The target is a BlaI/MecI/CopY family transcriptional regulator from a Candidatus Bathyarchaeota archaeon.

Target sequence: MTLIFNPEKVGLSKVFKDYQAEAVKFVWEIGDRGTISREVWATVNERLVGKTISRASIINFLNAMVNEGVLDYNEETGKGGYHRVYRPKLDESSFKRHVAQVMVSSLMKDYPEETMEVIRSLQ

Starting minibinder sequence: SSRFAGMSRREKVLALMREDYIDDFEEIFGAAAAGEESSVSAAEREEFDNVFSNYASKLDRIEAQ

The two are predicted to dock like this:
Amino acid sequence: MTLIFNPEKVGLSKVFKDYQAEAVKFVWEIGDRGTISREVWATVNERLVGKTISRASIINFLNAMVNEGVLDYNEETGKGGYHRVYRPKLDESSFKRHVAQVMVSSLMKDYPEETMEVIRSLQ
Amino acid sequence: SSRFAGMSRREKVLALMREDYIDDFEEIFGAAAAGEESSVSAAEREEFDNVFSNYASKLDRIEAQ
């Protein structure tokens, strides 16, 4: 999944829809113990206001975050069969740094002089 | 590569979906994938079709390389 940056939004909403923010926050809360898609899905639907999200949307998001290097997983046999156990690869602080790196690197690629000019002006 | 040998396009897309969903695939999509339309709500059909379309696009990228 490509990160889509929304400059006018606040906090995690800069890069995440409501359900995505709730999902990643829950995985960070669980930490290295890890969690499965059913638990993430159930928790997100408890926390969302006025709407629900499908199990497929949760799985797609979790796997997109693995591809982005934000989450990791291993596969385990447990109650309900064989499933992915997701855990943070980046904590929240490291994730925020990752977002900044992606956005600044993108600007540096196409607008190197202008980007450096702005950065210097912020000192 | 040969991991798709002998598969139709539909079978290939479903295989890609199963790789990511694992055992959750049958719980979430089993009836829709099997074509059991009488047991699949309109919302369930729409969700399957959307996810299938995303993996169909993934398949096209894999095969175009």

All structures and binding effects described here are computed predictions, not experimental measurements.

The first step makes the binder mutations I22W, D23V and E47Q. Loop residue I22 lies against the target's E75, Y82 and R84, D23 hydrogen-bonds to the target's Y82 backbone, and E47 hydrogen-bonds to its S54 beside A56. The variant ranks worse than the start, which remains the current lead. No reliable binding arrangement emerges, though crowding by tryptophan is one possible cause.

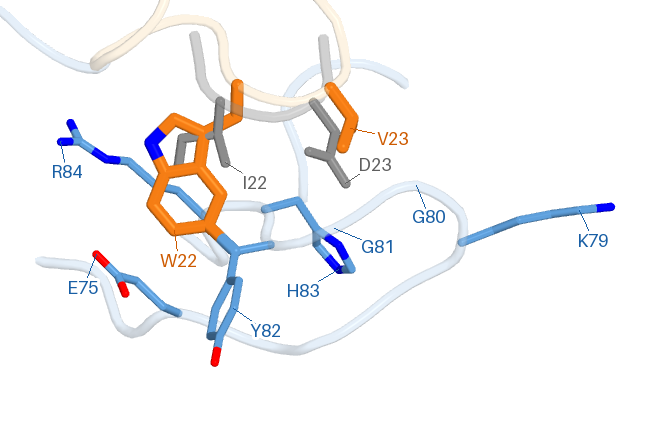
I22W and D23V near the target's E75, Y82 and R84, with old side chains gray, new ones orange and target residues blue. The close-ups each come from a single predicted structure, whose polar contacts are dashed; the text follows the consensus of the predictions, so the two can differ.

D23S and E47D shorten the residues facing the target's Y82 and S54, respectively. This design is predicted to bind more tightly and becomes the current lead. S23 keeps the bond to the target's Y82 backbone and settles against G81, while D47 preserves the S54 and A56 contacts. Elsewhere, the binder's D20 sits more snugly on the target's R84, although E19 and Y21 give up some contacts. Smaller polar side chains may fit these sites better, but their contributions cannot be separated.

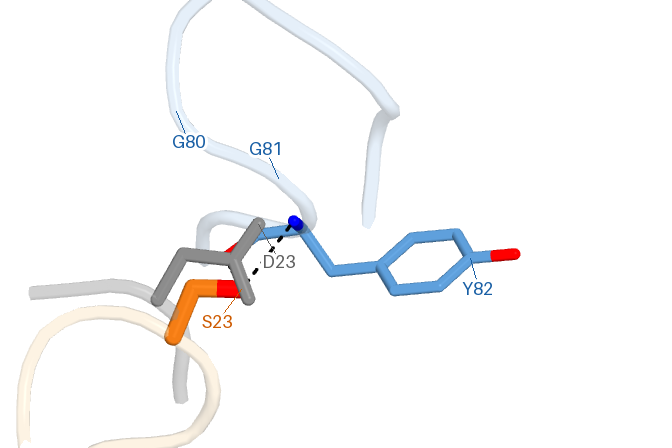
D23S beside the target's G80, G81 and Y82.

In helix 2, E27D shortens a glutamate that forms salt bridges with the target's R38 and R55, and F29L replaces a ring resting on its A56. Together they are expected to hurt badly. The model cannot place the variant with confidence. Aspartate keeps the charge but may lack the reach to span the arginines, and leucine may cover A56 less well.

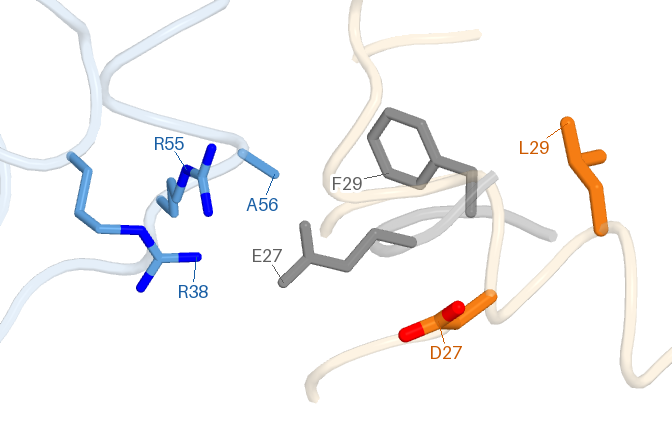
E27D and F29L laid onto the earlier design's pose, near the target's R38, R55 and A56.

Next come Y21M and I22D. Y21, in helix 1, leans on the target's I59 and hydrogen-bonds to the backbone of its A56 and N60, while I22 still meets its E75, Y82 and R84. The pair ranks worse than the current lead. Methionine retains the I59 contact but loses the hydrogen bonds, and D22 brings a negative charge close to E75. Both costs plausibly outweigh a new backbone hydrogen bond between the binder's D20 and the target's N63.

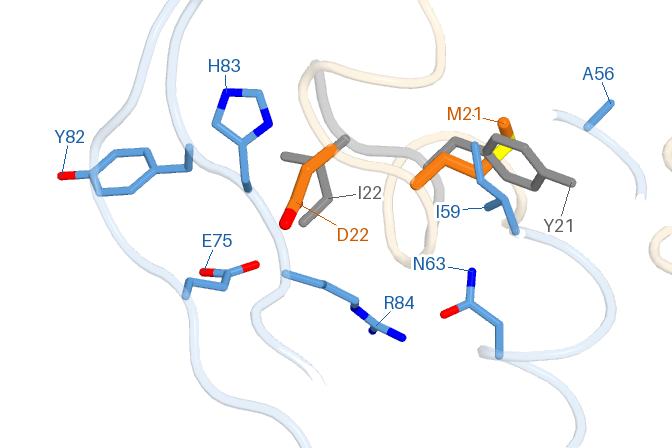
Y21M and I22D among the target's A56, I59, E75, Y82 and R84.

E19D alters a residue that only grazes the target's R84, and E27P replaces the partner of its R38 and R55. By the model, this variant is far less likely to bind. Its position on the target is uncertain. Proline is the stronger suspect, since it removes the negative charge and can distort a helix.

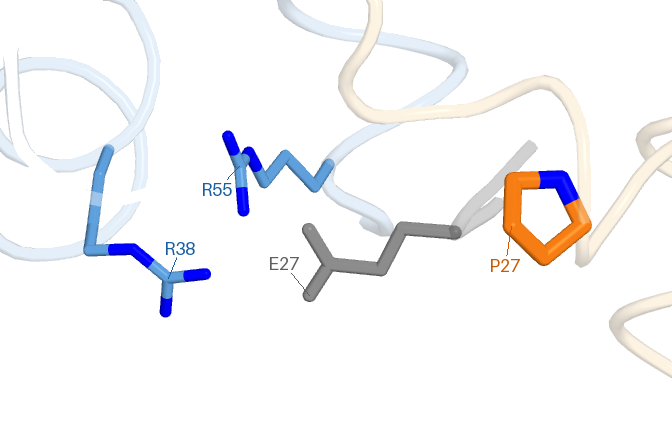
E27P laid onto the earlier design's pose, facing the target's R38 and R55.

Y21F removes the hydroxyl from the tyrosine bonded to the target's A56 and N60, while E27W puts a large ring in place of the glutamate between its arginines. Predicted binding is much weaker, and no dependable complex is found. Neither new side chain can reproduce the old polar contacts, which suggests that aromatic surface is a poor substitute for them.

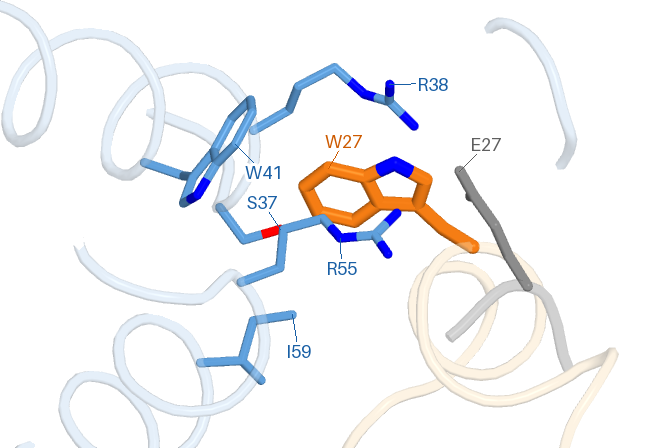
E27W near the target's R38, W41 and R55.

The following step combines S23V, E27R and V51H. S23 adjoins the target's G81 and Y82, E27 pairs with its R38 and R55, and V51, in helix 3, just brushes its N60. The combination ranks far worse, leaving the contacts unresolved. Arginine at 27 would face positive charges, and branched valine may fit poorly against the target's loop.

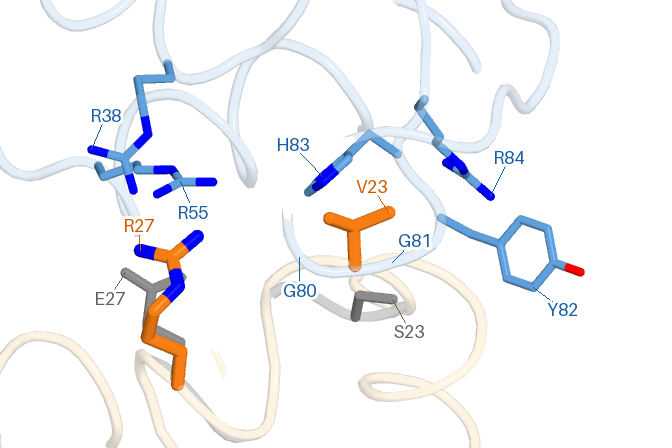
S23V and E27R laid onto the earlier design's pose, near the target's R38, R55, G81 and Y82.

Y21L exchanges the tyrosine on the target's I59 for leucine, and K58T changes a helix 3 residue with no steady target contact. These mutations are expected to hurt, and the model settles on no clear placement. Losing the tyrosine's hydrogen bonds is the simplest explanation, although threonine could also weaken the helix.

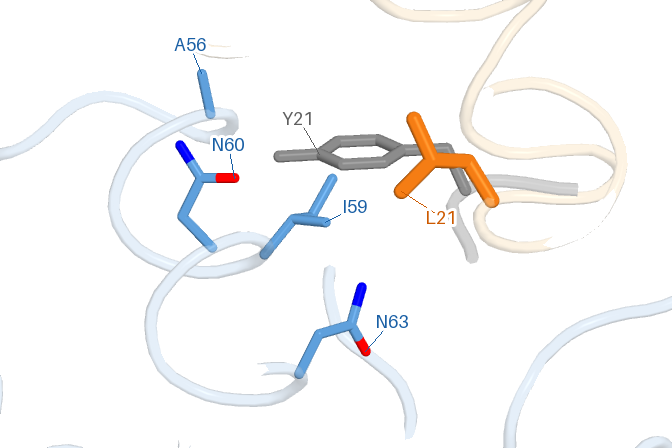
Y21L beside the target's A56, I59, N60 and N63.

Y21L appears again, now with I22Y, in the loop facing the target's E75, Y82 and R84, and D47N, at the hydrogen bond to its S54. The design is predicted to bind far more weakly. With no trustworthy structure, the cause is open, but added bulk at 22 or lost charge at 47 may compound the loss of Y21.

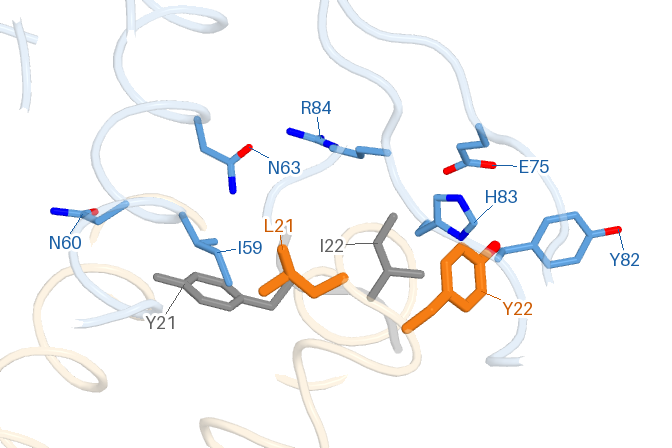
Y21L and I22Y near the target's I59, N60, E75, Y82 and R84.

D20S replaces the aspartate salt-bridged to the target's R84. It comes with Y21F, at the hydrogen bonds to the target's A56 and N60, and V51A, at a faint contact with N60. The model finds this design less likely to bind. S20 only skims the target's N63 and R84, F21 rests on I59 and N60 without hydrogen bonding, and A51 remains marginal. The missing polar interactions probably explain the decline.

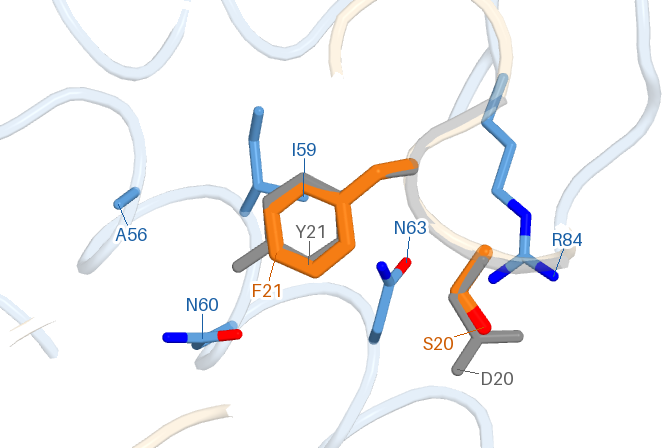
D20S and Y21F near the target's A56, I59, N60 and R84.

Another step joins E19D, Y21A and Y55R. The binder's E19 and Y55 are peripheral, lightly meeting the target's R84 and its N60 and N63, respectively, whereas Y21 is closely engaged. The result ranks much worse and cannot be positioned reliably. Alanine lacks both the ring and the hydroxyl, so it likely forfeits the nonpolar contact with the target's I59 along with the hydrogen bonds.

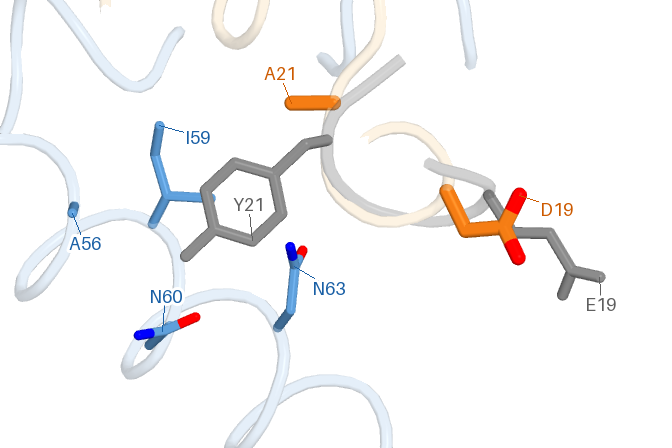
E19D and Y21A, shown with the target's A56, I59, N60 and N63.

E19D is then combined with Y21H and S23N, which alter the residues hydrogen-bonded to the target's backbone at A56 and N60, and at Y82. A large drop in binding is predicted, with no well-defined complex. Histidine can form hydrogen bonds but may not reach as far as tyrosine, and asparagine may suit the space by the target's G81 less well than serine.

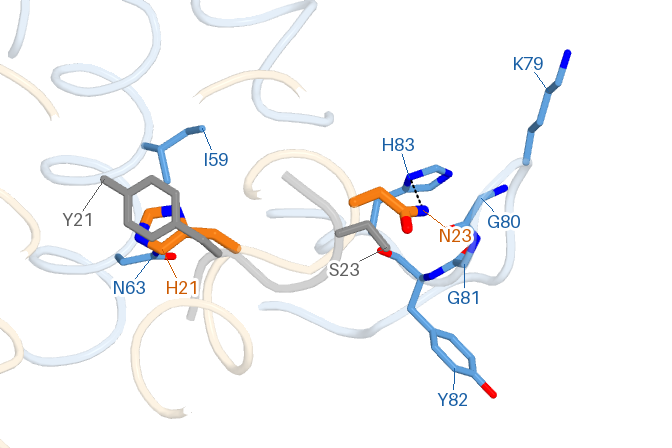
Y21H and S23N near the target's I59, G80, G81 and Y82.

I22G, D24A and V51T follow. I22 contacts the target's E75, Y82 and R84. D24, in helix 2, forms a salt bridge with the target's R55, lies against its I59 and hydrogen-bonds to its H83, while V51 hardly reaches its N60. This design ranks far better and becomes the current lead.

G22 and A24 make only light contact, but T51 hydrogen-bonds to the target's N60. The binder's Y21 also gains a hydrogen bond to N60, and S23 now meets the target's G80. The contacts lost at 22 and 24 do not explain the gain. Trimming these side chains may let the binder seat more closely, and threonine adds a hydroxyl to a valine-like shape, but no mutation can be credited alone.

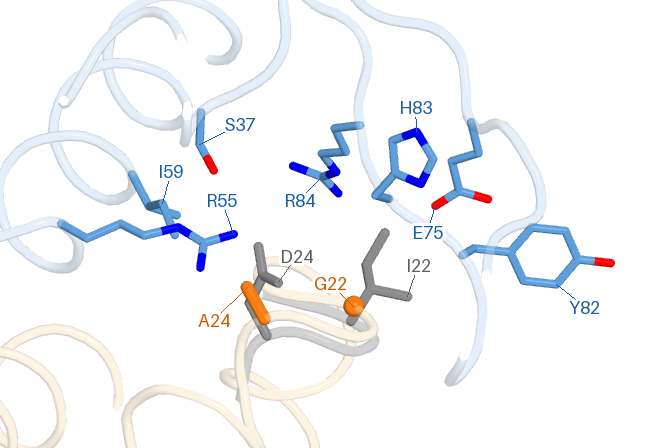
I22G and D24A near the target's R55, I59, E75, Y82 and H83.

On this background come Y21F, I28P and D47E. Y21 contacts the target's A56, I59 and N60, I28 lies along its R55, and D47 hydrogen-bonds to its S54. The mutations are expected to hurt severely, and the binding mode becomes uncertain. Proline may disrupt helix 2 on top of the lost tyrosine hydroxyl. Glutamate at 47 reached S54 in the starting design, making it a weaker suspect.

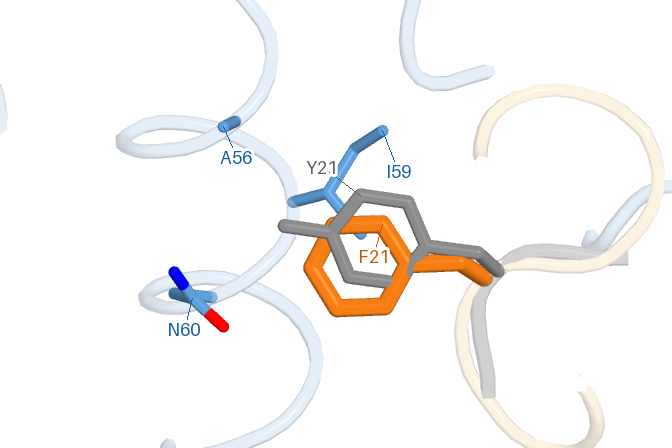
Y21F beside the target's A56, I59 and N60.

D20S, I28A and D47H change the residues that meet the target's R84, R55 and S54, respectively. Binding is predicted to be far weaker than for the current lead. The model offers no firm arrangement, but removing acidic side chains from an arginine-rich interface, together with the nonpolar cover on R55, plausibly costs too much.

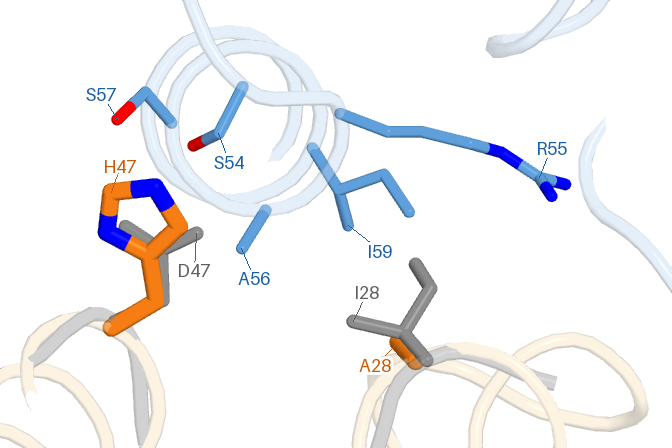
I28A and D47H laid onto the earlier design's pose, near the target's S54, R55 and A56.

D20N and E27K replace the acids paired with the target's R84 and with its R38 and R55, while Y55H changes a binder residue at the fringe of the target's N60 and N63. The variant is much less likely to bind, by the model, and has no convincing placement. Neutralizing one acid and reversing the other probably trades attraction for repulsion.

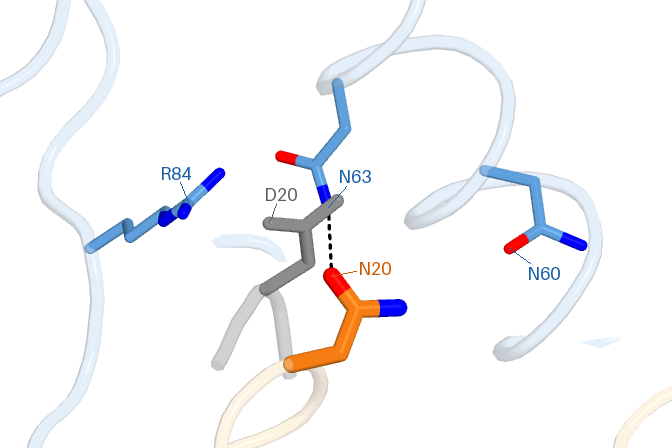
D20N near the target's N60, N63 and R84.

The best design overall carries D23S and E47D together with I22G, D24A and V51T. It ranks far better than the start, and its interface is predicted with confidence.

Final sequence: SSRFAGMSRREKVLALMREDYGSAFEEIFGAAAAGEESSVSAAEREDFDNTFSNYASKLDRIEAQ

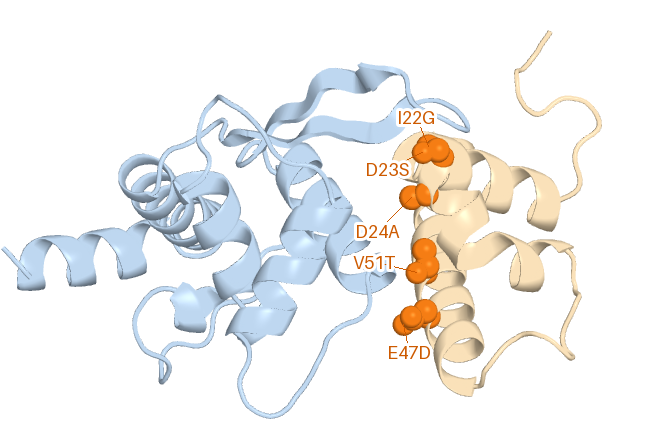
The final complex, with the target pale blue, the binder pale orange and side chains that differ from the start as orange spheres.

The predictions favor a binder that answers the target's arginines with acids: aspartate at 20 for R84, and glutamate at 27 for R38 and R55. They favor tyrosine at 21, whose ring covers the target's A56 and I59 while it hydrogen-bonds to A56 and N60. Nonpolar I28 and F29 lie against the target's R55 and A56. Short polar residues complete the interface, with S23 at the target's G80 to Y82, D47 at its S54 and T51 at its N60. Glycine at 22 and alanine at 24 appear in the best design, so not every contact, even a salt bridge, needs preserving.

The predictions disfavor replacing Y21 or E27, neutralizing D20, placing large rings or an acid at 22, and introducing proline into helix 2. Because every step changes several residues at once, these preferences are inferences from combinations, best supported at 21 and 27, where varied replacements all accompany weaker predicted binding.